Q: What are the target and the starting design, and how do they sit together?

A: The target is a DUF721 domain-containing protein from Cytophagales, possibly just one domain of it.

Target sequence: MYDKEYNKLPSRRTPDPKPIGEALKAFLDAQKWSVKYESNRLKVDWAKIVGEFVAQQTEKVEIRNKKIFIRVAQPTLRYELLMQKTSIIYRVNSHFGKRMIEDVVLL

Starting minibinder: SAMARFERAFRRELEPVVELTRELIAEAMEDGLEALDDVEEFVDDTFDFLSRVIEENKGDYTPEQVRAMRRISREYKRFLKRLVERAKEKLRQ

A model of the two together, with the target as the first chain:
């Protein structure tokens, strides 16, 4: 029967909001790590997903909020990727083994 | 006062959200309005989570402390959403 009442009597501790803040910090860390981890895996494996030529022309690739953001240097390549959105979604999700993304955003 | 001290402590616990949101806005400015919409969603999700944690733990606090945490949470959420909206306005110019 060790409870909060015992902890208050001999050494009084005033409740503070730190436990709320710790839960919030853990939530933020999990969100930040998940995004960074998946984006790093994506960057490492991007050439396997889209081929070496496209990968070499890719300036930025990142996953945010179930979307993949892609910037490529050449407008014609950007156009080709726009036409292949469904294929890109399928290949990225297949590579990760789960539904990682639902849409493609060309920057 | 004890209540003022509690409120300052709670605001301090929210500052990491402010700092992270500013970082996300800066990154999203490079990518455009759709990326800023995602930052706004992050703010909404974060404060939805915070609200749930406050409610789940309200038994550990006085009603006055709970009311203060709810009020301060709404204040920070509004502030951060305004920051995102200002960033969107800047891109539209």

All structures and effects on binding here are computed predictions, not laboratory measurements. The binder's first two helices and the following loop cover a largely hydrophobic stretch of the target, including Pro17, Ile20, Leu24 and Phe27. Binder Asp31 and Asp38 meet basic residues on the target's strands. Each trial changes the binder and is compared with the parent sequence, the best design so far.

Q: How would you classify the predicted effect on binding of aspartate in place of Glu13 and tyrosine in place of Leu20?

A: Increased, and both carry forward. Leu20 only grazes target Leu28, whereas the larger tyrosine rests against both Leu28 and Lys32. The shorter Asp13 gives up target Lys18 but keeps Gly21. The ring's added coverage may explain the gain, though neither change is tested alone.

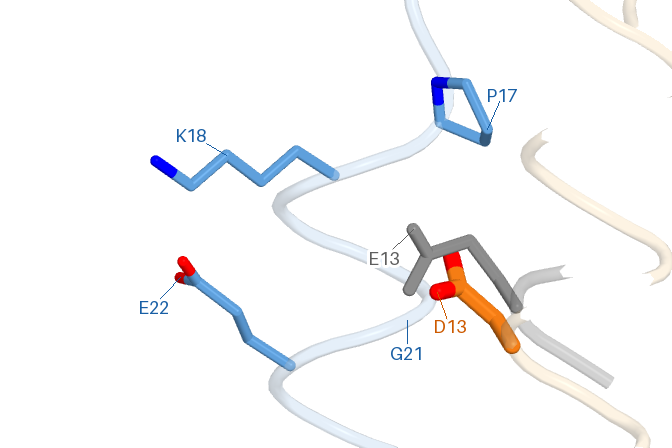
Aspartate in place of Glu13 near target Lys18 and Gly21, with the old side chain gray, the new one orange and target residues blue. These views use one predicted model apiece and draw its polar contacts as dashes; the text follows the consensus of the predictions, so the two can differ.

Q: Against the new parent, does predicted binding improve with isoleucine in place of Phe10, phenylalanine in place of Ile54 and alanine in place of Tyr61?

A: No, it declines sharply, with no reliable bound arrangement. In the parent, Phe10 and Tyr61 cover target Pro17, Ile54 and Tyr61 touch target Ile20, and Tyr61 hydrogen-bonds to the backbone of target Asp16. Removing those rings plausibly strips this patch.

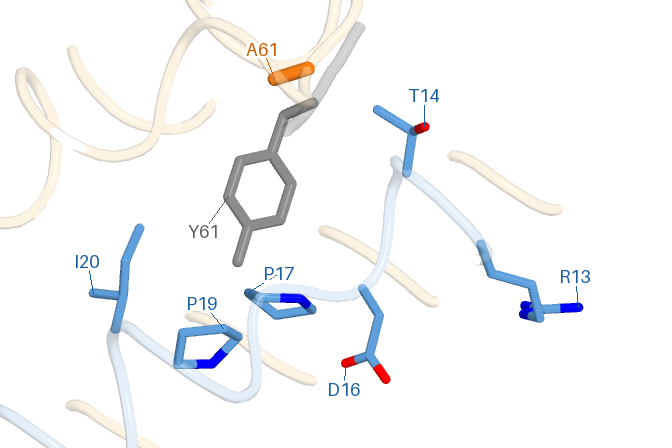
Alanine in place of Tyr61, with target Asp16, Pro17 and Ile20.

Q: Does the variant with tyrosine in place of Phe6 and lysine in place of Thr46 show enhanced predicted affinity?

A: No, greatly diminished, and its placement is uncertain. Phe6 normally lies along target Pro15, Asp16 and Pro17, and Thr46 against target Phe27. Either new side chain may fit poorly.

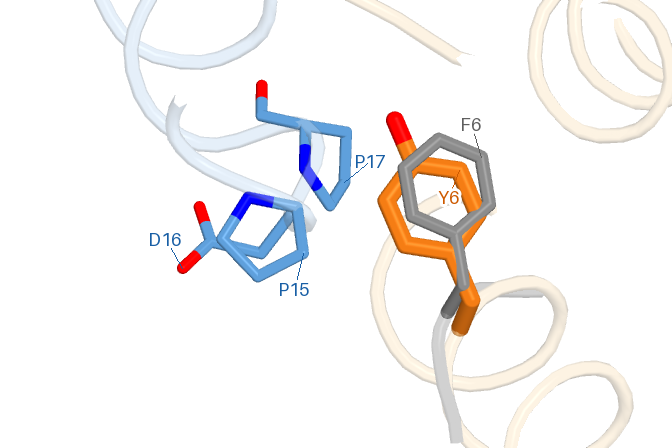
Tyrosine in place of Phe6, overlaid on the parent's pose beside target Pro15, Asp16 and Pro17.

Q: What do glutamate in place of Asp31, lysine in place of Thr46 and tryptophan in place of Gly59 do to predicted affinity?

A: They reduce it heavily, leaving no dependable pose. The parent's Asp31 forms salt bridges with target Lys60 and Arg71, which a longer acid might misalign. Gly59 has no stable target contact. Lys46, replacing the threonine beside target Phe27, recurs from the previous trial, making it a suspect.

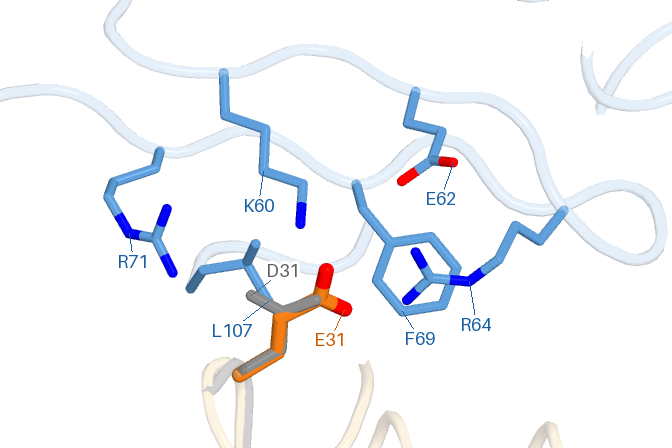
Glutamate in place of Asp31, overlaid on the parent's pose near target Lys60 and Arg71.

Q: What are glutamate in place of Leu14 and glutamine in place of Asp38 likely to do to binding?

A: Likely little, so the parent stays. Position 14 loses most of its contact with target Leu24. Position 38 trades a salt bridge to target Arg64 and a hydrogen bond to Asn65 for a hydrogen bond to Lys67 and contact with Val105. Salt bridges appearing elsewhere may offset the losses.

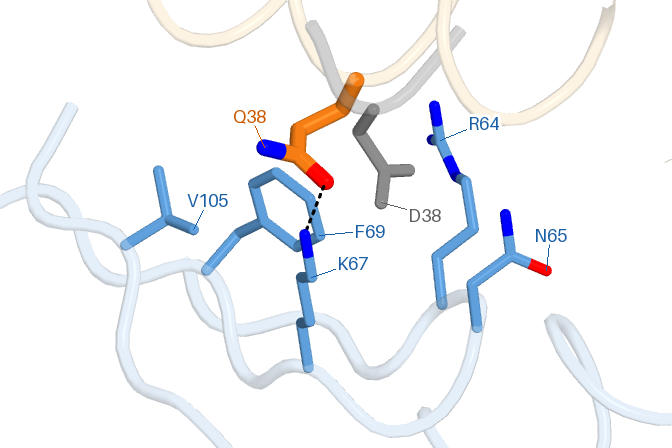
Glutamine in place of Asp38, among target Arg64, Asn65, Lys67 and Phe69.

Q: With leucine in place of Phe49 and serine in place of Gly59, is predicted binding increased, decreased or unchanged?

A: Decreased. Phe49 spans target Ala23 and Phe27, but leucine reaches only Phe27, and binder Val53 also loses Ala23. Ser59 merely brushes target Arg13. The smaller side chain at 49 seems to leave the target helix less well covered.

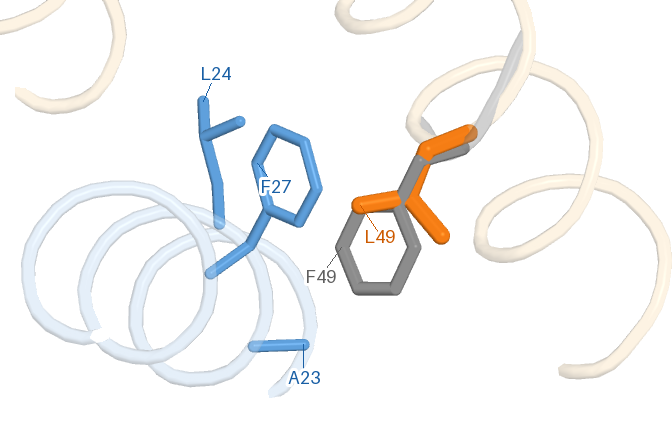
Leucine in place of Phe49, facing target Ala23, Leu24 and Phe27.

Q: Compared with the parent, do aspartate in place of Glu41 and asparagine in place of Lys58 improve predicted binding?

A: No, it is on a par, and neither is kept. Both acids at 41 pair with target Lys67, suggesting that charge matters more than length here. Neither residue at 58 holds a target contact.

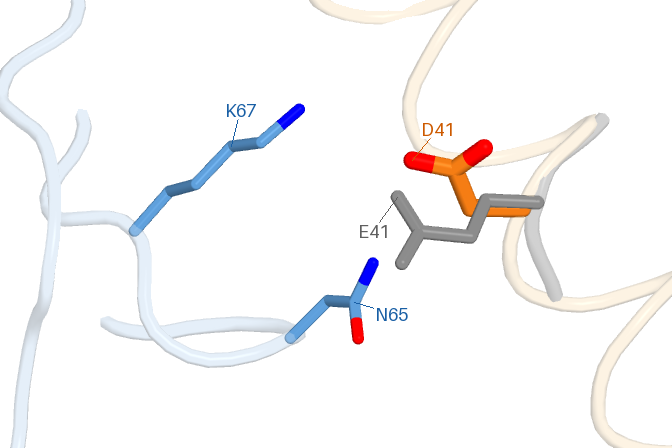
Aspartate in place of Glu41, near target Asn65 and Lys67.

Q: Is predicted affinity enhanced with alanine in place of Phe49 and threonine in place of Ile54?

A: No, it is much diminished, and no convincing complex emerges. Both changes remove hydrophobic bulk, from over target Ala23 and Phe27 at 49 and from beside target Ile20 at 54. That probably hollows out the interface.

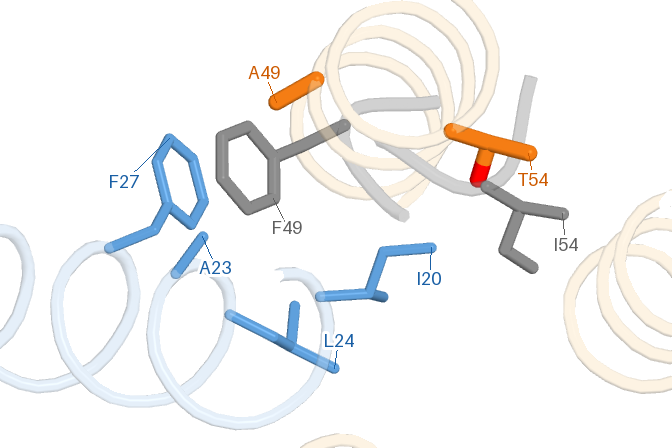
Alanine in place of Phe49 and threonine in place of Ile54, with target Ile20, Ala23 and Phe27.

Q: What happens to predicted affinity with tyrosine in place of Asp13, asparagine in place of Asp31 and glutamine in place of Lys58?

A: It stays about level, and the parent stands. Asn31 loses the salt bridges but hydrogen-bonds to target Arg71 and still touches Leu107. Tyr13 adds contact with target Pro17 and Lys18, perhaps compensating. Position 58 remains away from the target.

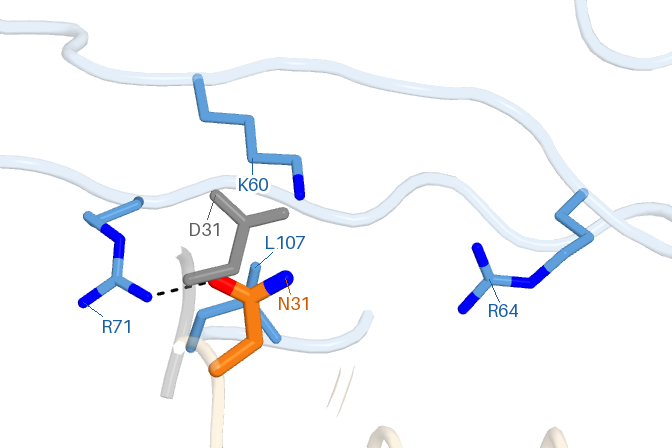
Asparagine in place of Asp31, near target Lys60, Arg71 and Leu107.

Q: How are glutamate in place of Tyr20 and valine in place of Asp31 likely to affect binding?

A: They likely diminish it severely, and the binder has no trustworthy pose. Glutamate removes the ring lying on target Leu28 and Lys32. Valine, unlike aspartate or asparagine, offers no polar partner to target Arg71. Either loss could be responsible.

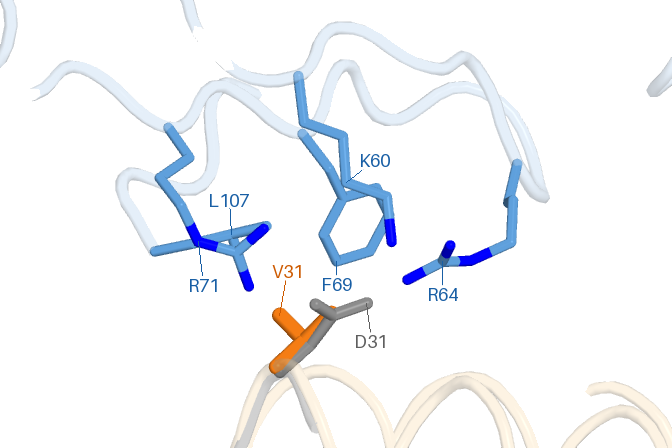
Valine in place of Asp31, overlaid on the parent's pose near target Lys60, Arg71 and Leu107.

Q: How would you class predicted binding with valine in place of Asp38 and histidine in place of Asn57?

A: Increased, and this becomes the parent sequence. Val38 gives up aspartate's polar links to target Arg64 and Asn65 and nestles against Lys67 and Phe69. A compact hydrophobic group may suit that ring and the lysine's carbon chain. His57 touches target Ile20, as asparagine does, and may share the credit.

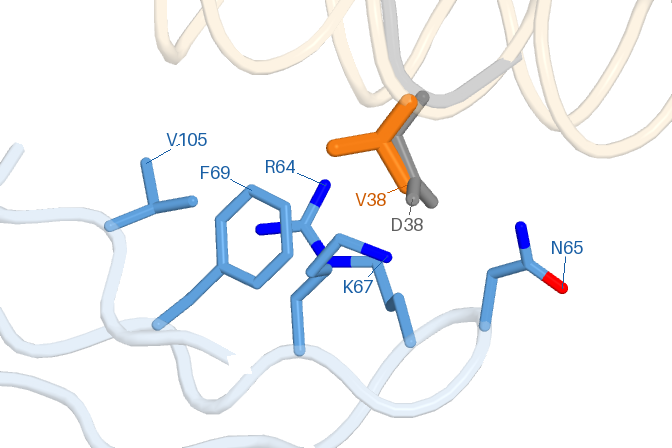
Valine in place of Asp38, with target Arg64, Lys67 and Phe69.

Q: Is predicted binding better than the parent's with glutamine in place of Asp45 and glutamate in place of Arg86?

A: Yes, it improves, and both are kept. Asp45 only skims target Phe27 and Asn65, while the longer glutamine hydrogen-bonds to Asn65. That bond is a plausible cause, although Glu86, without lasting target contact in the third helix, could act indirectly.

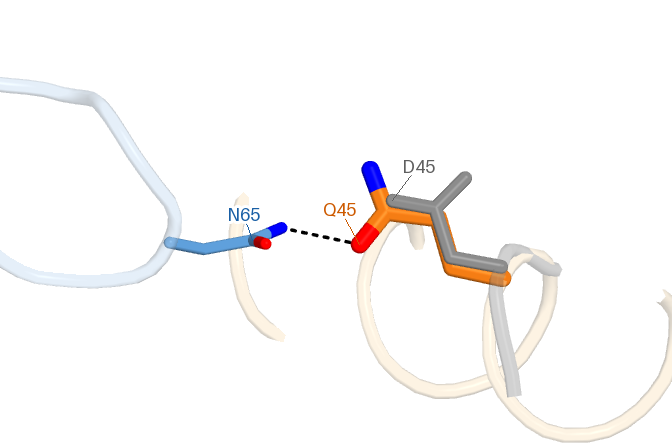
Glutamine in place of Asp45, beside target Asn65.

Q: Do isoleucine in place of Tyr20, aspartate in place of Ala35 and aspartate in place of Val38 enhance predicted affinity?

A: No, it is far lower, with no credible docking. Tyr20's ring leaves target Lys32, and both nonpolar residues touching target Phe69 become acids. Earlier parents accommodate Asp38, so suspicion falls more on the other changes or the combination.

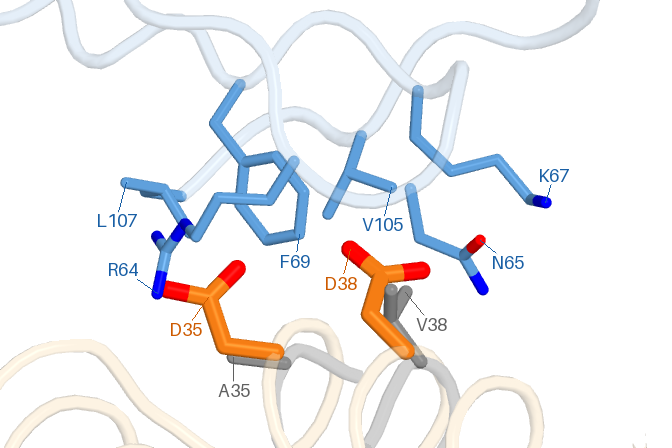
Aspartate in place of both Val38 and Ala35, overlaid on the parent's pose near target Lys67 and Phe69.

Q: What do aspartate in place of Ala9 and leucine in place of Val38 do to predicted affinity?

A: They reduce it greatly. Leu38 keeps valine's contacts and extends to target Arg64 and Asn65, but binder Glu41 loses its salt bridge to target Lys67, and Gln45 its hydrogen bond to target Asn65. Leucine may crowd these neighbours. Asp9 also puts a charge against nonpolar target Pro17.

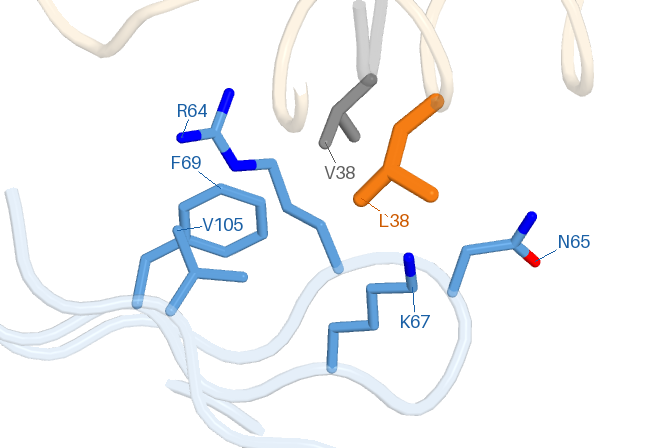
Leucine in place of Val38, among target Arg64, Asn65, Lys67 and Phe69.

Q: What is the likely effect on binding of arginine in place of Glu41 and tyrosine in place of Phe49?

A: They likely diminish it. Reversing the charge at 41 removes the salt bridge to target Lys67, leaving contact with Asn65. Tyr49 keeps target Phe27 but loses Ala23, perhaps because its hydroxyl sits badly on this hydrophobic face.

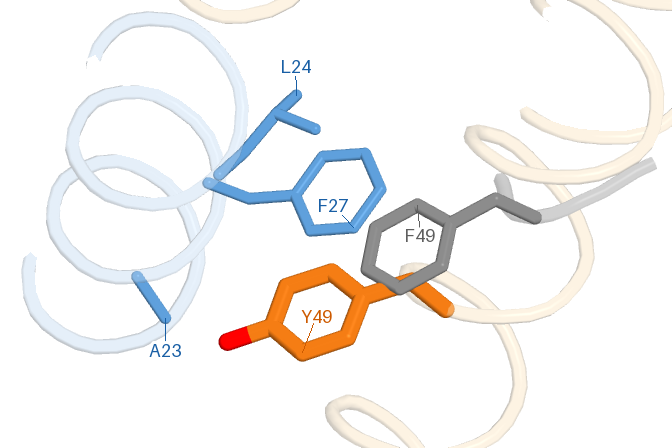
Tyrosine in place of Phe49, facing target Ala23, Leu24 and Phe27.

Q: Is predicted binding increased, decreased or unchanged by tryptophan in place of Ala35 and tyrosine in place of Met69?

A: Decreased, by a wide margin. Trp35 reaches beyond target Phe69 to Glu62 and Arg64, while Tyr69 retains methionine's contact with target Ile20. However, binder Phe6 and Ala9 both lose target Pro17, suggesting that the added bulk shifts the binder.

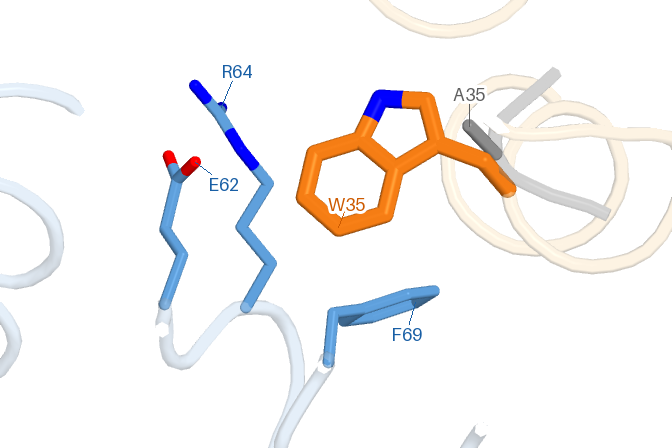
Tryptophan in place of Ala35, with target Glu62, Arg64 and Phe69.

Q: Relative to the parent, does predicted binding improve with leucine in place of Asp13, glycine in place of Asp31 and glutamate in place of His57?

A: No, it declines steeply. Gly31 forfeits the salt bridges to target Lys60, Arg64 and Arg71 and hardly reaches Leu107. Binder Glu27 and Glu30 pick up the arginines, apparently without making up the loss. Leu13 adds target Pro17, and Glu57 stays against target Ile20.

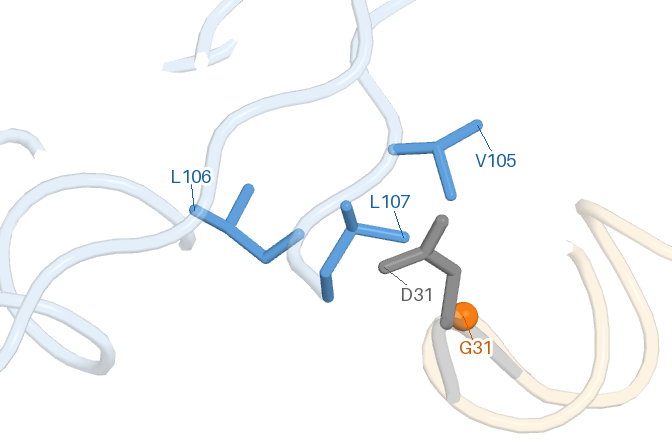
Glycine in place of Asp31, with the parent overlaid on the new pose near target Val105, Leu106 and Leu107.

Q: Does the variant with asparagine in place of Asp13 and aspartate in place of Tyr20 have enhanced predicted affinity?

A: No, diminished. Asn13 adds a hydrogen bond to the backbone of target Pro17, and Asp20 forms a salt bridge with target Lys32. These exposed polar links may be worth less than tyrosine's broad contact with the lysine.

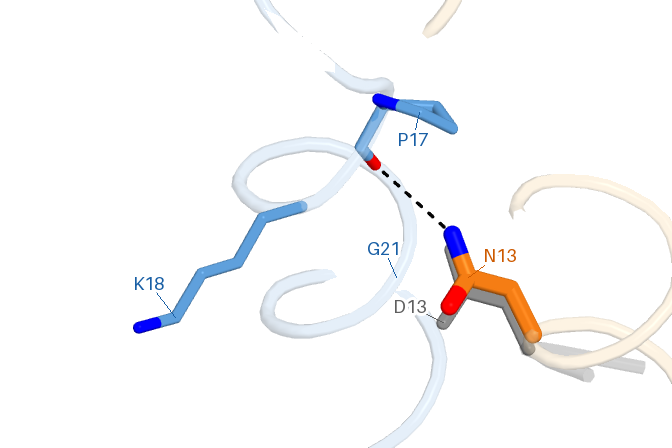
Asparagine in place of Asp13, near target Pro17, Lys18 and Gly21.

Q: What do glutamate in place of Phe42, arginine in place of Thr46 and phenylalanine in place of Gln65 do to predicted affinity?

A: They raise it, and all carry forward. Position 42 leaves target Leu28 and Gln31 to form a salt bridge with Arg64. Arg46 takes over the vacated site, lying on Leu28 and hydrogen-bonding to Gln31. Phe65 settles on target Pro15, which glutamine scarcely touches. The changes at 42 and 46 look complementary, which might explain why arginine fares differently from lysine with Phe42 still present, but no change is isolated.

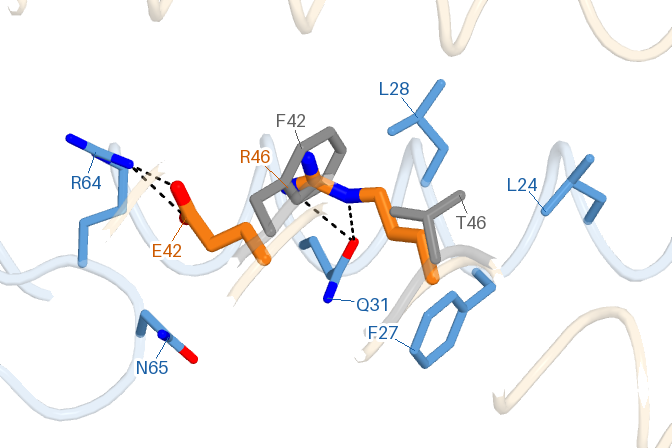
Glutamate in place of Phe42 and arginine in place of Thr46, with target Leu28, Gln31 and Arg64.

Q: Which design is best overall?

A: That last variant, predicted to bind far better than the start, with a confidently modelled interface.

Final sequence: SAMARFERAFRRDLEPVVEYTRELIAEAMEDGLEALDVVEEEVDQRFDFLSRVIEEHKGDYTPEFVRAMRRISREYKRFLKRLVEEAKEKLRQ

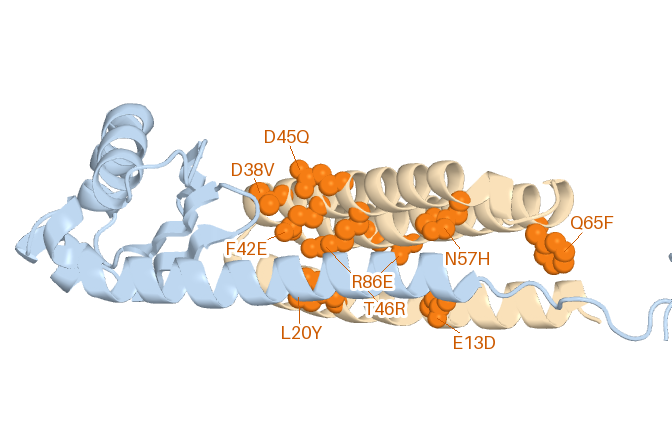
The final complex, with the target pale blue, the binder pale orange and side chains that differ from the start as orange spheres.

Q: What does this target want from a binder?

A: The predictions favor hydrophobic cover from target Pro15 to Leu28, though every trial combines changes, so individual preferences are inferences. Binder Phe6, Phe10, Tyr61 and Phe65 supply rings around the target's prolines, Ile54 and His57 meet its Ile20, and Phe49 spans its Ala23, Leu24 and Phe27. Tyr20 and Arg46 cover target Leu28.

Toward the target's strands, they favor a short polar residue at binder position 31, preferably aspartate for target Lys60 and Arg71. Binder Glu41, Glu42 and Gln45 suit target Lys67, Arg64 and Asn65, respectively, while compact Ala35 and Val38 suit target Phe69.

They disfavor replacing the binder's Phe49 or Tyr20, putting valine or glycine at 31, reversing the charge at 41, adding bulk at 35 or leucine at 38, and placing lysine at 46 alongside Phe42. Extra contacts appear to help only when the surrounding fit survives.